# Mutating a helical minibinder against a DZANK-type domain

The starting design is an 86-residue minibinder that lays three helices against a mostly loop-covered face of its target, a DZANK-type domain-containing protein from Eubacteriales (possibly just one domain of it).

Target: MKCPNCGFEKHIEHAEFCQECGTFMINFCSNPVCNMNNGEELPLSNDMKFCPDCGQPSTFKANGFFDKK

Starting design: SELERRQVERMMRALEAMMRRNPEIRRLFEEMERRFREAMMRRLRERGISSPEGIREVMREYAGRFMRRMPAWVQTLMMQEARANN

Structure prediction before any mutation:
């Protein structure tokens, strides 16, 4: 998998944190009270910018990982 | 997973500090915890689980889900603070 913050790709299998920058690499709805976060682990795909259920930003979007420099 | 344990520890300490500073963050944390507990209770009822061993396994599963979800929320809060300070 590729770190959404720093781009490092050589993680161990099933890594959830980037070994280079420490970024948590699983995308969720950023709304803590969304149905997607209601005790089920319902991650969003890594390219999703907005939650399909409540419309709030994904955590990747909120962290700025989609921002171009 | 030693890296992951250290990262989770750091994030939970940061969250504790944020909750001391901001009652709204504490309220949201407590609401999220409540939602995870309710989901756990639903699973026990739906599966008809009543044995002590089965209950402990479901509790372990849901505690793990909660702790996996927390880094995503804490990371977002930390990034929001960094932007506000810049």

Binder helix 1 gathers around target F17, helix 2 follows the target loop from P32 to E40, and helix 3 covers target F24 and F28, with arginines reaching nearby glutamates. All structures and effects here come from comparing computational predictions, and none is measured. Replacements are always in the binder, and the working design is the best one so far.

## 1. F to K at position 29, R to H at position 35

With these replacements, the binder ends up with far better predicted binding. Binder H35 still touches target V33, adds N38, and hydrogen bonds to the backbone of C34 instead of V33. Binder position 29 has no lasting contact before or after. The contacts hardly explain so large a gain, and neither replacement can take sole credit. Both enter the working design.

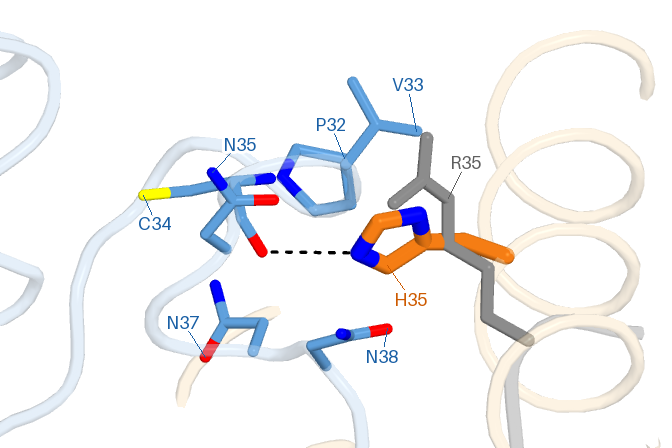
R to H at position 35 near target V33, C34 and N38, with the old side chain gray, the new one orange and target residues blue. Each close-up shows one of several predicted models, with close polar atoms joined by dashes; a bond that most other predictions lack is treated as absent in the text.

## 2. M to Y at position 32, Y to Q at position 62

With the working design as the baseline, this pair sharply lowers predicted affinity. Beforehand, binder M32 rests on target P32 and binder Y62 on target G39. The mutant cannot be placed reliably, so its contacts are unknown, and it is dropped.

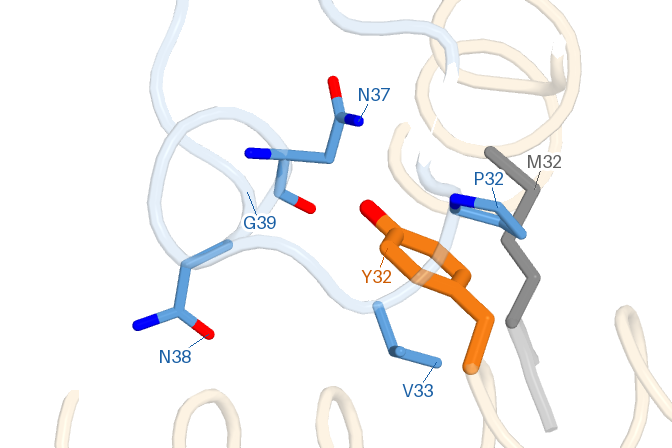
M to Y at position 32, overlaid on the earlier design's pose near target P32, V33 and N37.

## 3. P to V at position 71

As far as predicted binding goes, this replacement is beneficial. Valine touches target F17 and F24 just as proline does, while binder helix 2 gains some contacts and loses others. Removing proline may let helix 3 settle more comfortably. The valine stays.

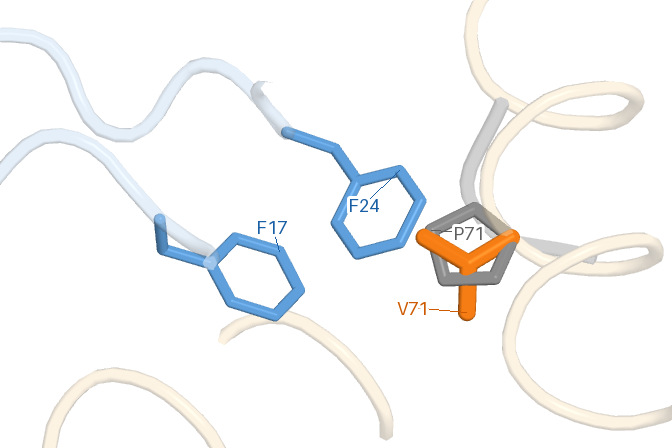
P to V at position 71 beside target F17 and F24.

## 4. M to R at position 32, V to A at position 71

This pair is predicted to be binding-neutral. Binder R32 keeps methionine's contact with target P32, while the shorter A71 retains target F24 but loses F17. New hydrogen bonds from binder R69 to target C29 and N37 may compensate. The working design is unchanged.

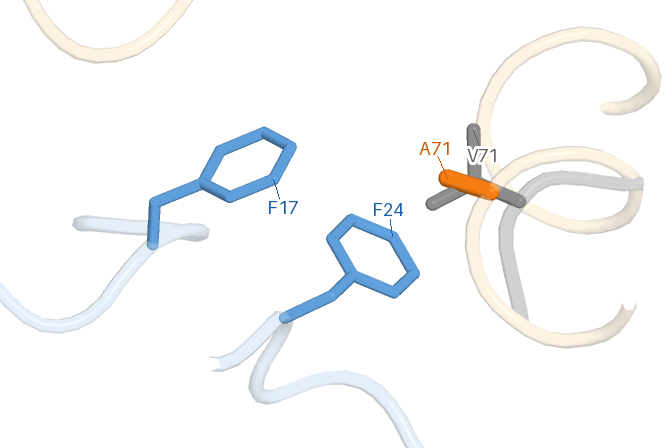
V to A at position 71 beside target F17 and F24.

## 5. V to I at position 71, Q to H at position 75

As for this mutant, it is expected to bind worse. Binder I71 still meets target F17 and F24. Binder H75 gives up glutamine's packing and backbone hydrogen bond at target F24, contacting T23 and N63 instead. That trade may be the cost, though the pair alone cannot establish it. Neither is kept.

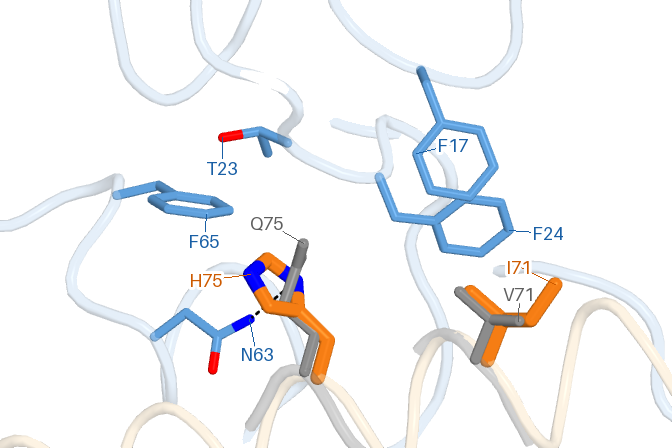
V to I at position 71 and Q to H at position 75 among target F17, T23, F24 and N63.

## 6. E to H at position 4, H to R at position 35

Relative to the working design, these replacements raise predicted affinity. Binder E4 sits near the similarly negative target E16, and histidine turns that likely repulsion into a hydrogen bond. Binder H35, by now only grazing the target, reverts to an arginine that hydrogen bonds to target N35 and the V33 backbone. Either could help, and both carry forward.

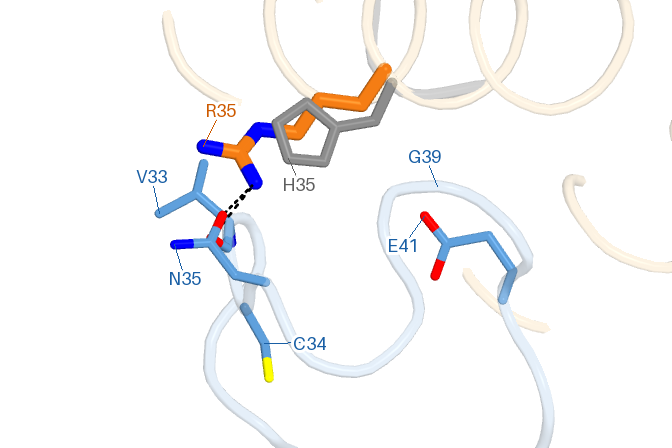
H to R at position 35 near target V33, C34 and N35.

## 7. V to E at position 71

For modelled binding, this replacement is neutral. Glutamate preserves valine's contacts with target F17 and F24, although it brings a like charge near target E16. Such tolerance suggests that mutant 3 owes more to losing proline than to gaining valine. The working design keeps V71.

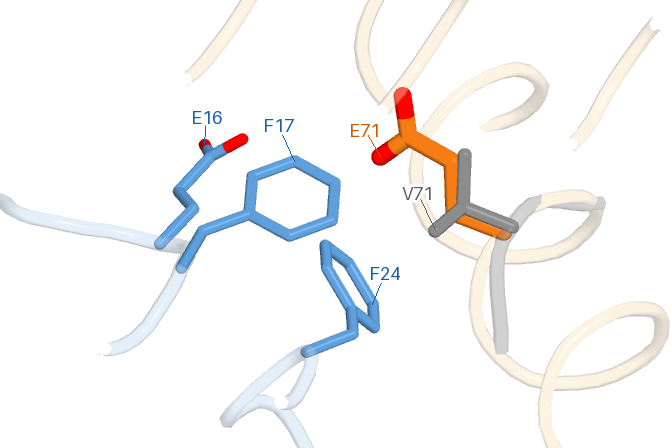
V to E at position 71 near target E16, F17 and F24.

## 8. Q to Y at position 7, R to I at position 65

This pair is a large loss for predicted binding. Binder Y7 stays against target F17 but loses the hydrogen bond to the G22 backbone. Binder I65 still touches target L42 but cannot reproduce arginine's salt bridge and backbone hydrogen bond with E40. Packing seems a poor substitute for these polar links, and both replacements are discarded.

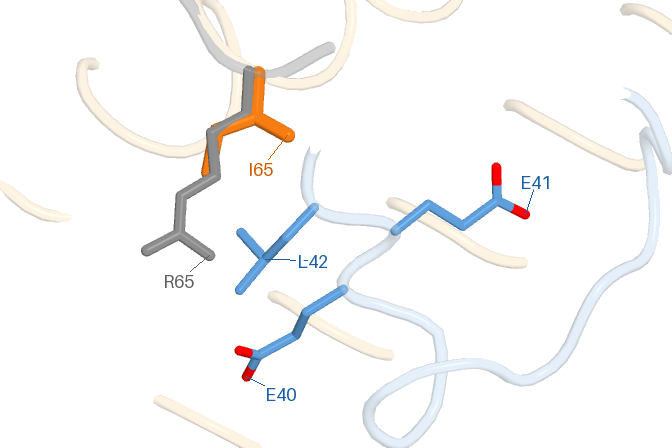
R to I at position 65 beside target E40, E41 and L42.

## 9. A to V at position 72

With this single replacement, the binder ends up far weaker in the prediction. Valine keeps alanine's contacts with target F24 and F28 and adds T59, but binder L3 and H4 lose interactions over on helix 1. The branched side chain probably needs more room than is available and shifts the binder. Alanine stays.

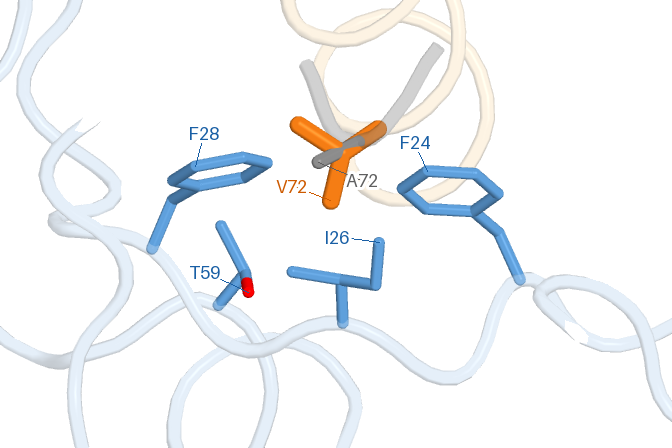
A to V at position 72 among target F24, I26, F28 and T59.

## 10. R to E at position 35, V to A at position 71

Against the working design, this pair keeps predicted affinity near baseline. Binder E35 loses arginine's hydrogen bonds to target V33 and N35, and binder A71 lets go of target F17. Binder M11 picks up that ring, perhaps offsetting part of the loss. Neither replacement is adopted.

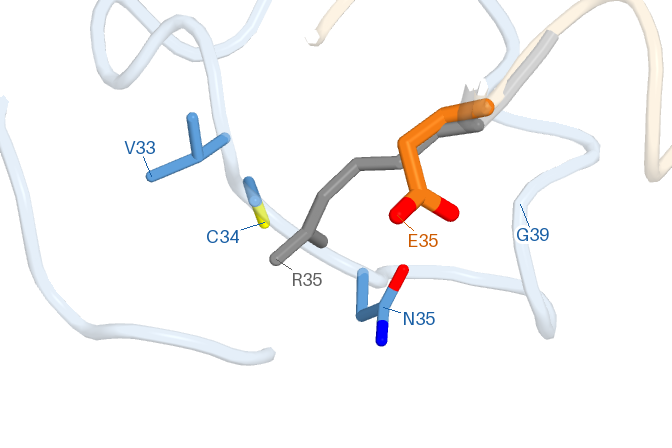
R to E at position 35 near target V33, C34 and N35.

## 11. Q to W at position 75

As far as binding goes, this replacement is computed to be neutral. The hydrogen bond to the target F24 backbone disappears, but tryptophan spreads across target F17, T23 and F24. Broader packing plausibly pays for the missing bond. Glutamine remains in place.

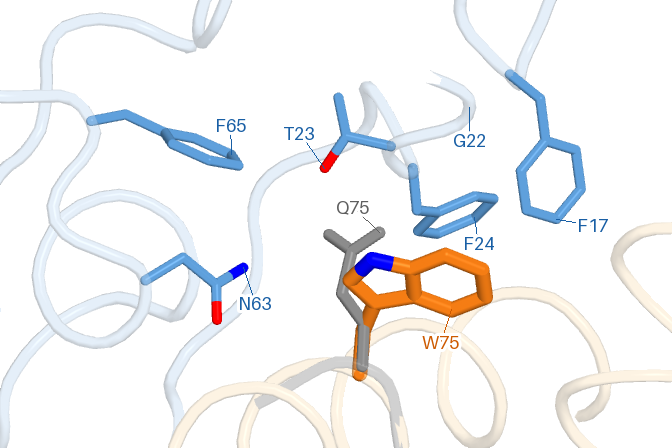
Q to W at position 75 near target F17, T23 and F24.

## 12. R to W at position 68, R to T at position 83

Together these are a heavy loss for predicted binding. Like arginine, binder W68 lies against target E16, F24, I26 and F28, but the salt bridge to E16 becomes a hydrogen bond. Binder position 83 goes from brushing target A62 and N63 to no stable contact. The lost bridge is the likelier cause, though it is not isolated. Both arginines stay.

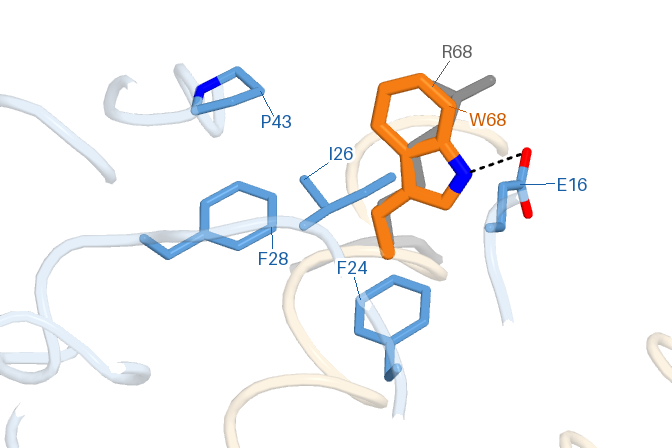
R to W at position 68 among target E16, F24, I26 and F28.

## 13. R to K at position 69, A to R at position 72

As for this pair, the binder is predicted to bind far worse, with no trustworthy placement. In the working design, R69 bridges to target E41 and hydrogen bonds to the C29 and N31 backbones. Lysine may not sustain that network, and arginine at 72 may crowd target F24 and F28. The mutant is dropped.

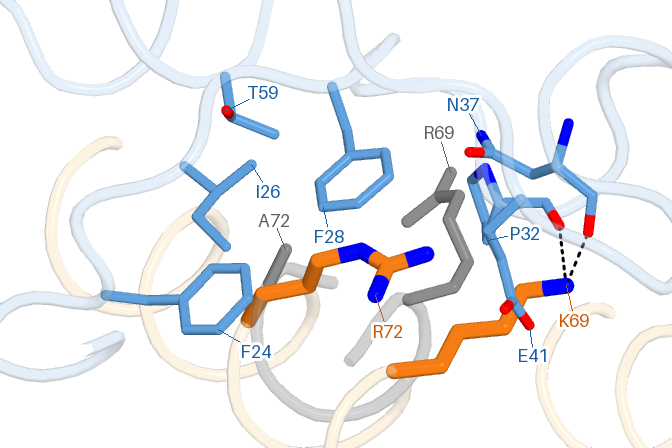
R to K at position 69 and A to R at position 72 with target F24, F28 and E41.

## 14. Q to H at position 75

Compared with the working design, this replacement lowers predicted affinity. Histidine leaves target F24 for N63 and F65. Since tryptophan also loses the backbone hydrogen bond yet is tolerated, the trouble may be abandoning target F24 altogether, which fits mutant 5 too. Glutamine is retained.

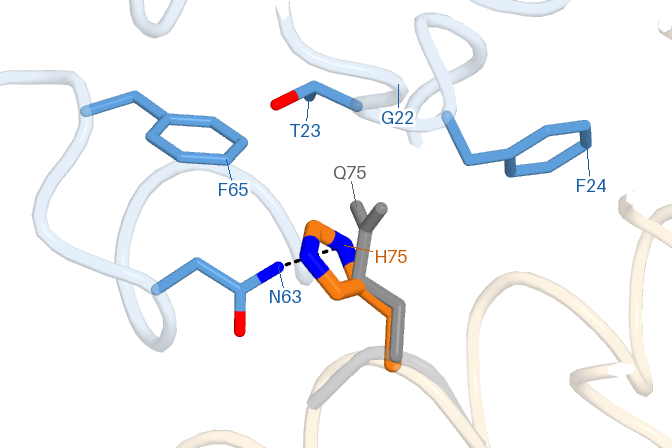
Q to H at position 75 near target F24, N63 and F65.

## 15. H to F at position 4, M to Y at position 32

For predicted binding, this pair is strongly detrimental. Binder F4 keeps target F17 but cannot hydrogen bond to E16. Binder Y32 reaches target N37 as well as P32, and neighboring helix 2 contacts rearrange. Both mutants containing Y32 fare badly, but each includes a second replacement. Neither change is kept.

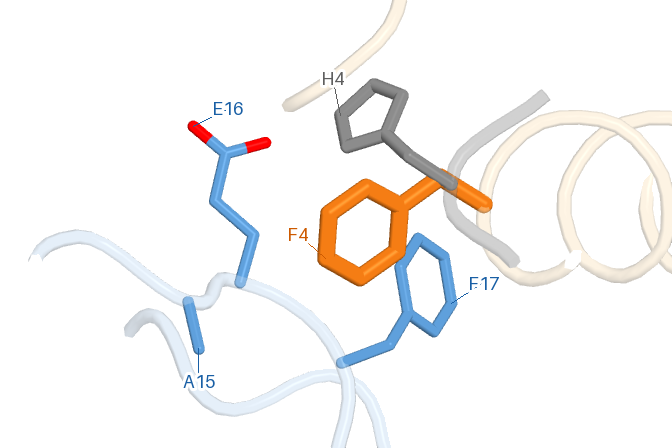
H to F at position 4 beside target A15, E16 and F17.

## 16. R to Y at position 43, Y to R at position 62

This swap is binding-neutral in the prediction. Binder position 43 gives up its salt bridge to target E40, while position 62 goes from a hydrogen bond to a salt bridge with it. Apparently the charge can come from either helix. The working design stands.

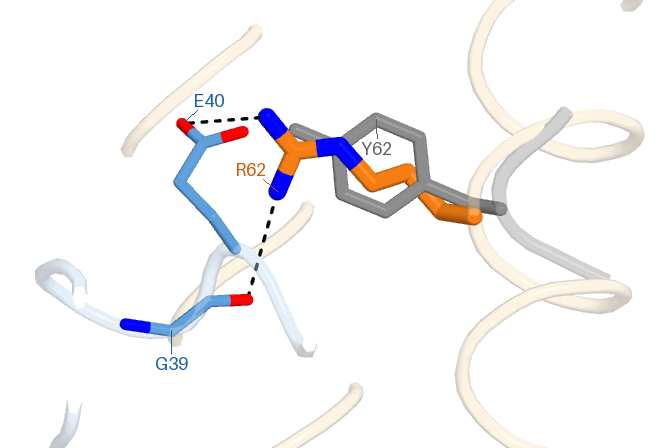
Y to R at position 62 beside target G39 and E40.

## 17. Q to F at position 7, R to E at position 35

With these two, the binder ends up with weaker predicted binding. Binder F7 touches target F17 and G22 without glutamine's backbone hydrogen bond, and binder E35 only skims target V33 and C34. Because E35 is tolerated in mutant 10, suspicion falls on position 7. Both are set aside.

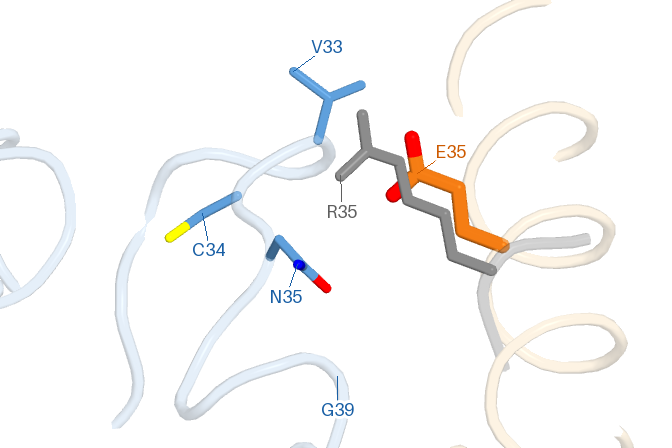
R to E at position 35 near target V33, C34 and N35.

## 18. R to L at position 65, A to L at position 72

With the working design as the baseline, this pair greatly lowers predicted affinity, and no dependable bound arrangement emerges. Leucine at 65 cannot form the salt bridge to target E40, and leucine at 72 probably overfills the space against target F24 and F28. Neither carries forward.

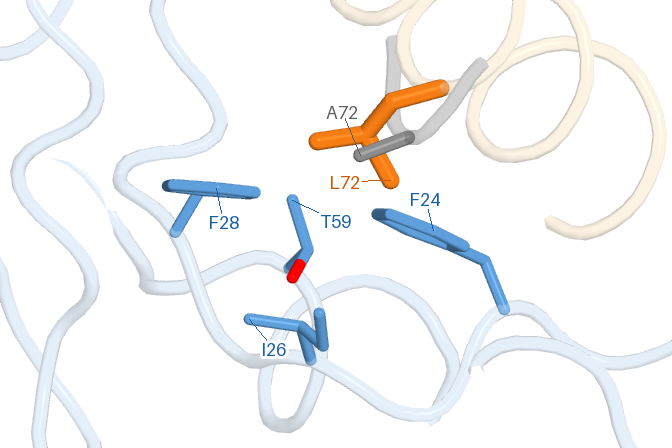
A to L at position 72 with target F24, I26, F28 and T59.

## The resulting design and what the target wants

The best design is mutant 6, predicted to bind far better than the start, with a confidently modelled interface. It carries E to H at position 4, F to K at position 29 and P to V at position 71, while position 35 is back to arginine.

Final design: SELHRRQVERMMRALEAMMRRNPEIRRLKEEMERRFREAMMRRLRERGISSPEGIREVMREYAGRFMRRMVAWVQTLMMQEARANN

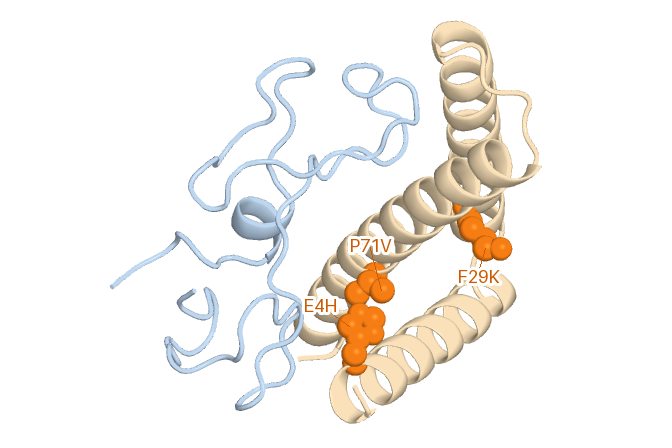
The whole final complex, with the target pale blue, the binder pale orange and side chains that differ from the start as orange spheres.

The predictions favor a binder whose helix 3 sits close against target F24 and F28, with a small alanine at position 72 and arginines at 65, 68 and 69 pairing with target E40, E16 and E41 respectively. The case for alanine includes a single replacement, whereas the arginines are tested only in double mutants.

They also favor hydrogen bonding side chains around target F17 and F24: histidine at binder position 4 for target E16, glutamine at 7 for the target G22 backbone, and glutamine at 75 for target F24, where tryptophan's packing serves about as well. Binder position 71 appears tolerant once proline is gone, position 35 shows no clear preference, and the arginine at 43 can trade places with the tyrosine at 62.

The clearest things to avoid are extra bulk at binder position 72, proline at 71 and histidine at 75. On the less direct evidence of paired replacements, the predictions also disfavor hydrophobic substitutes for binder R65 and R68, aromatic rings at 7, glutamate or phenylalanine at 4, and tyrosine at 32.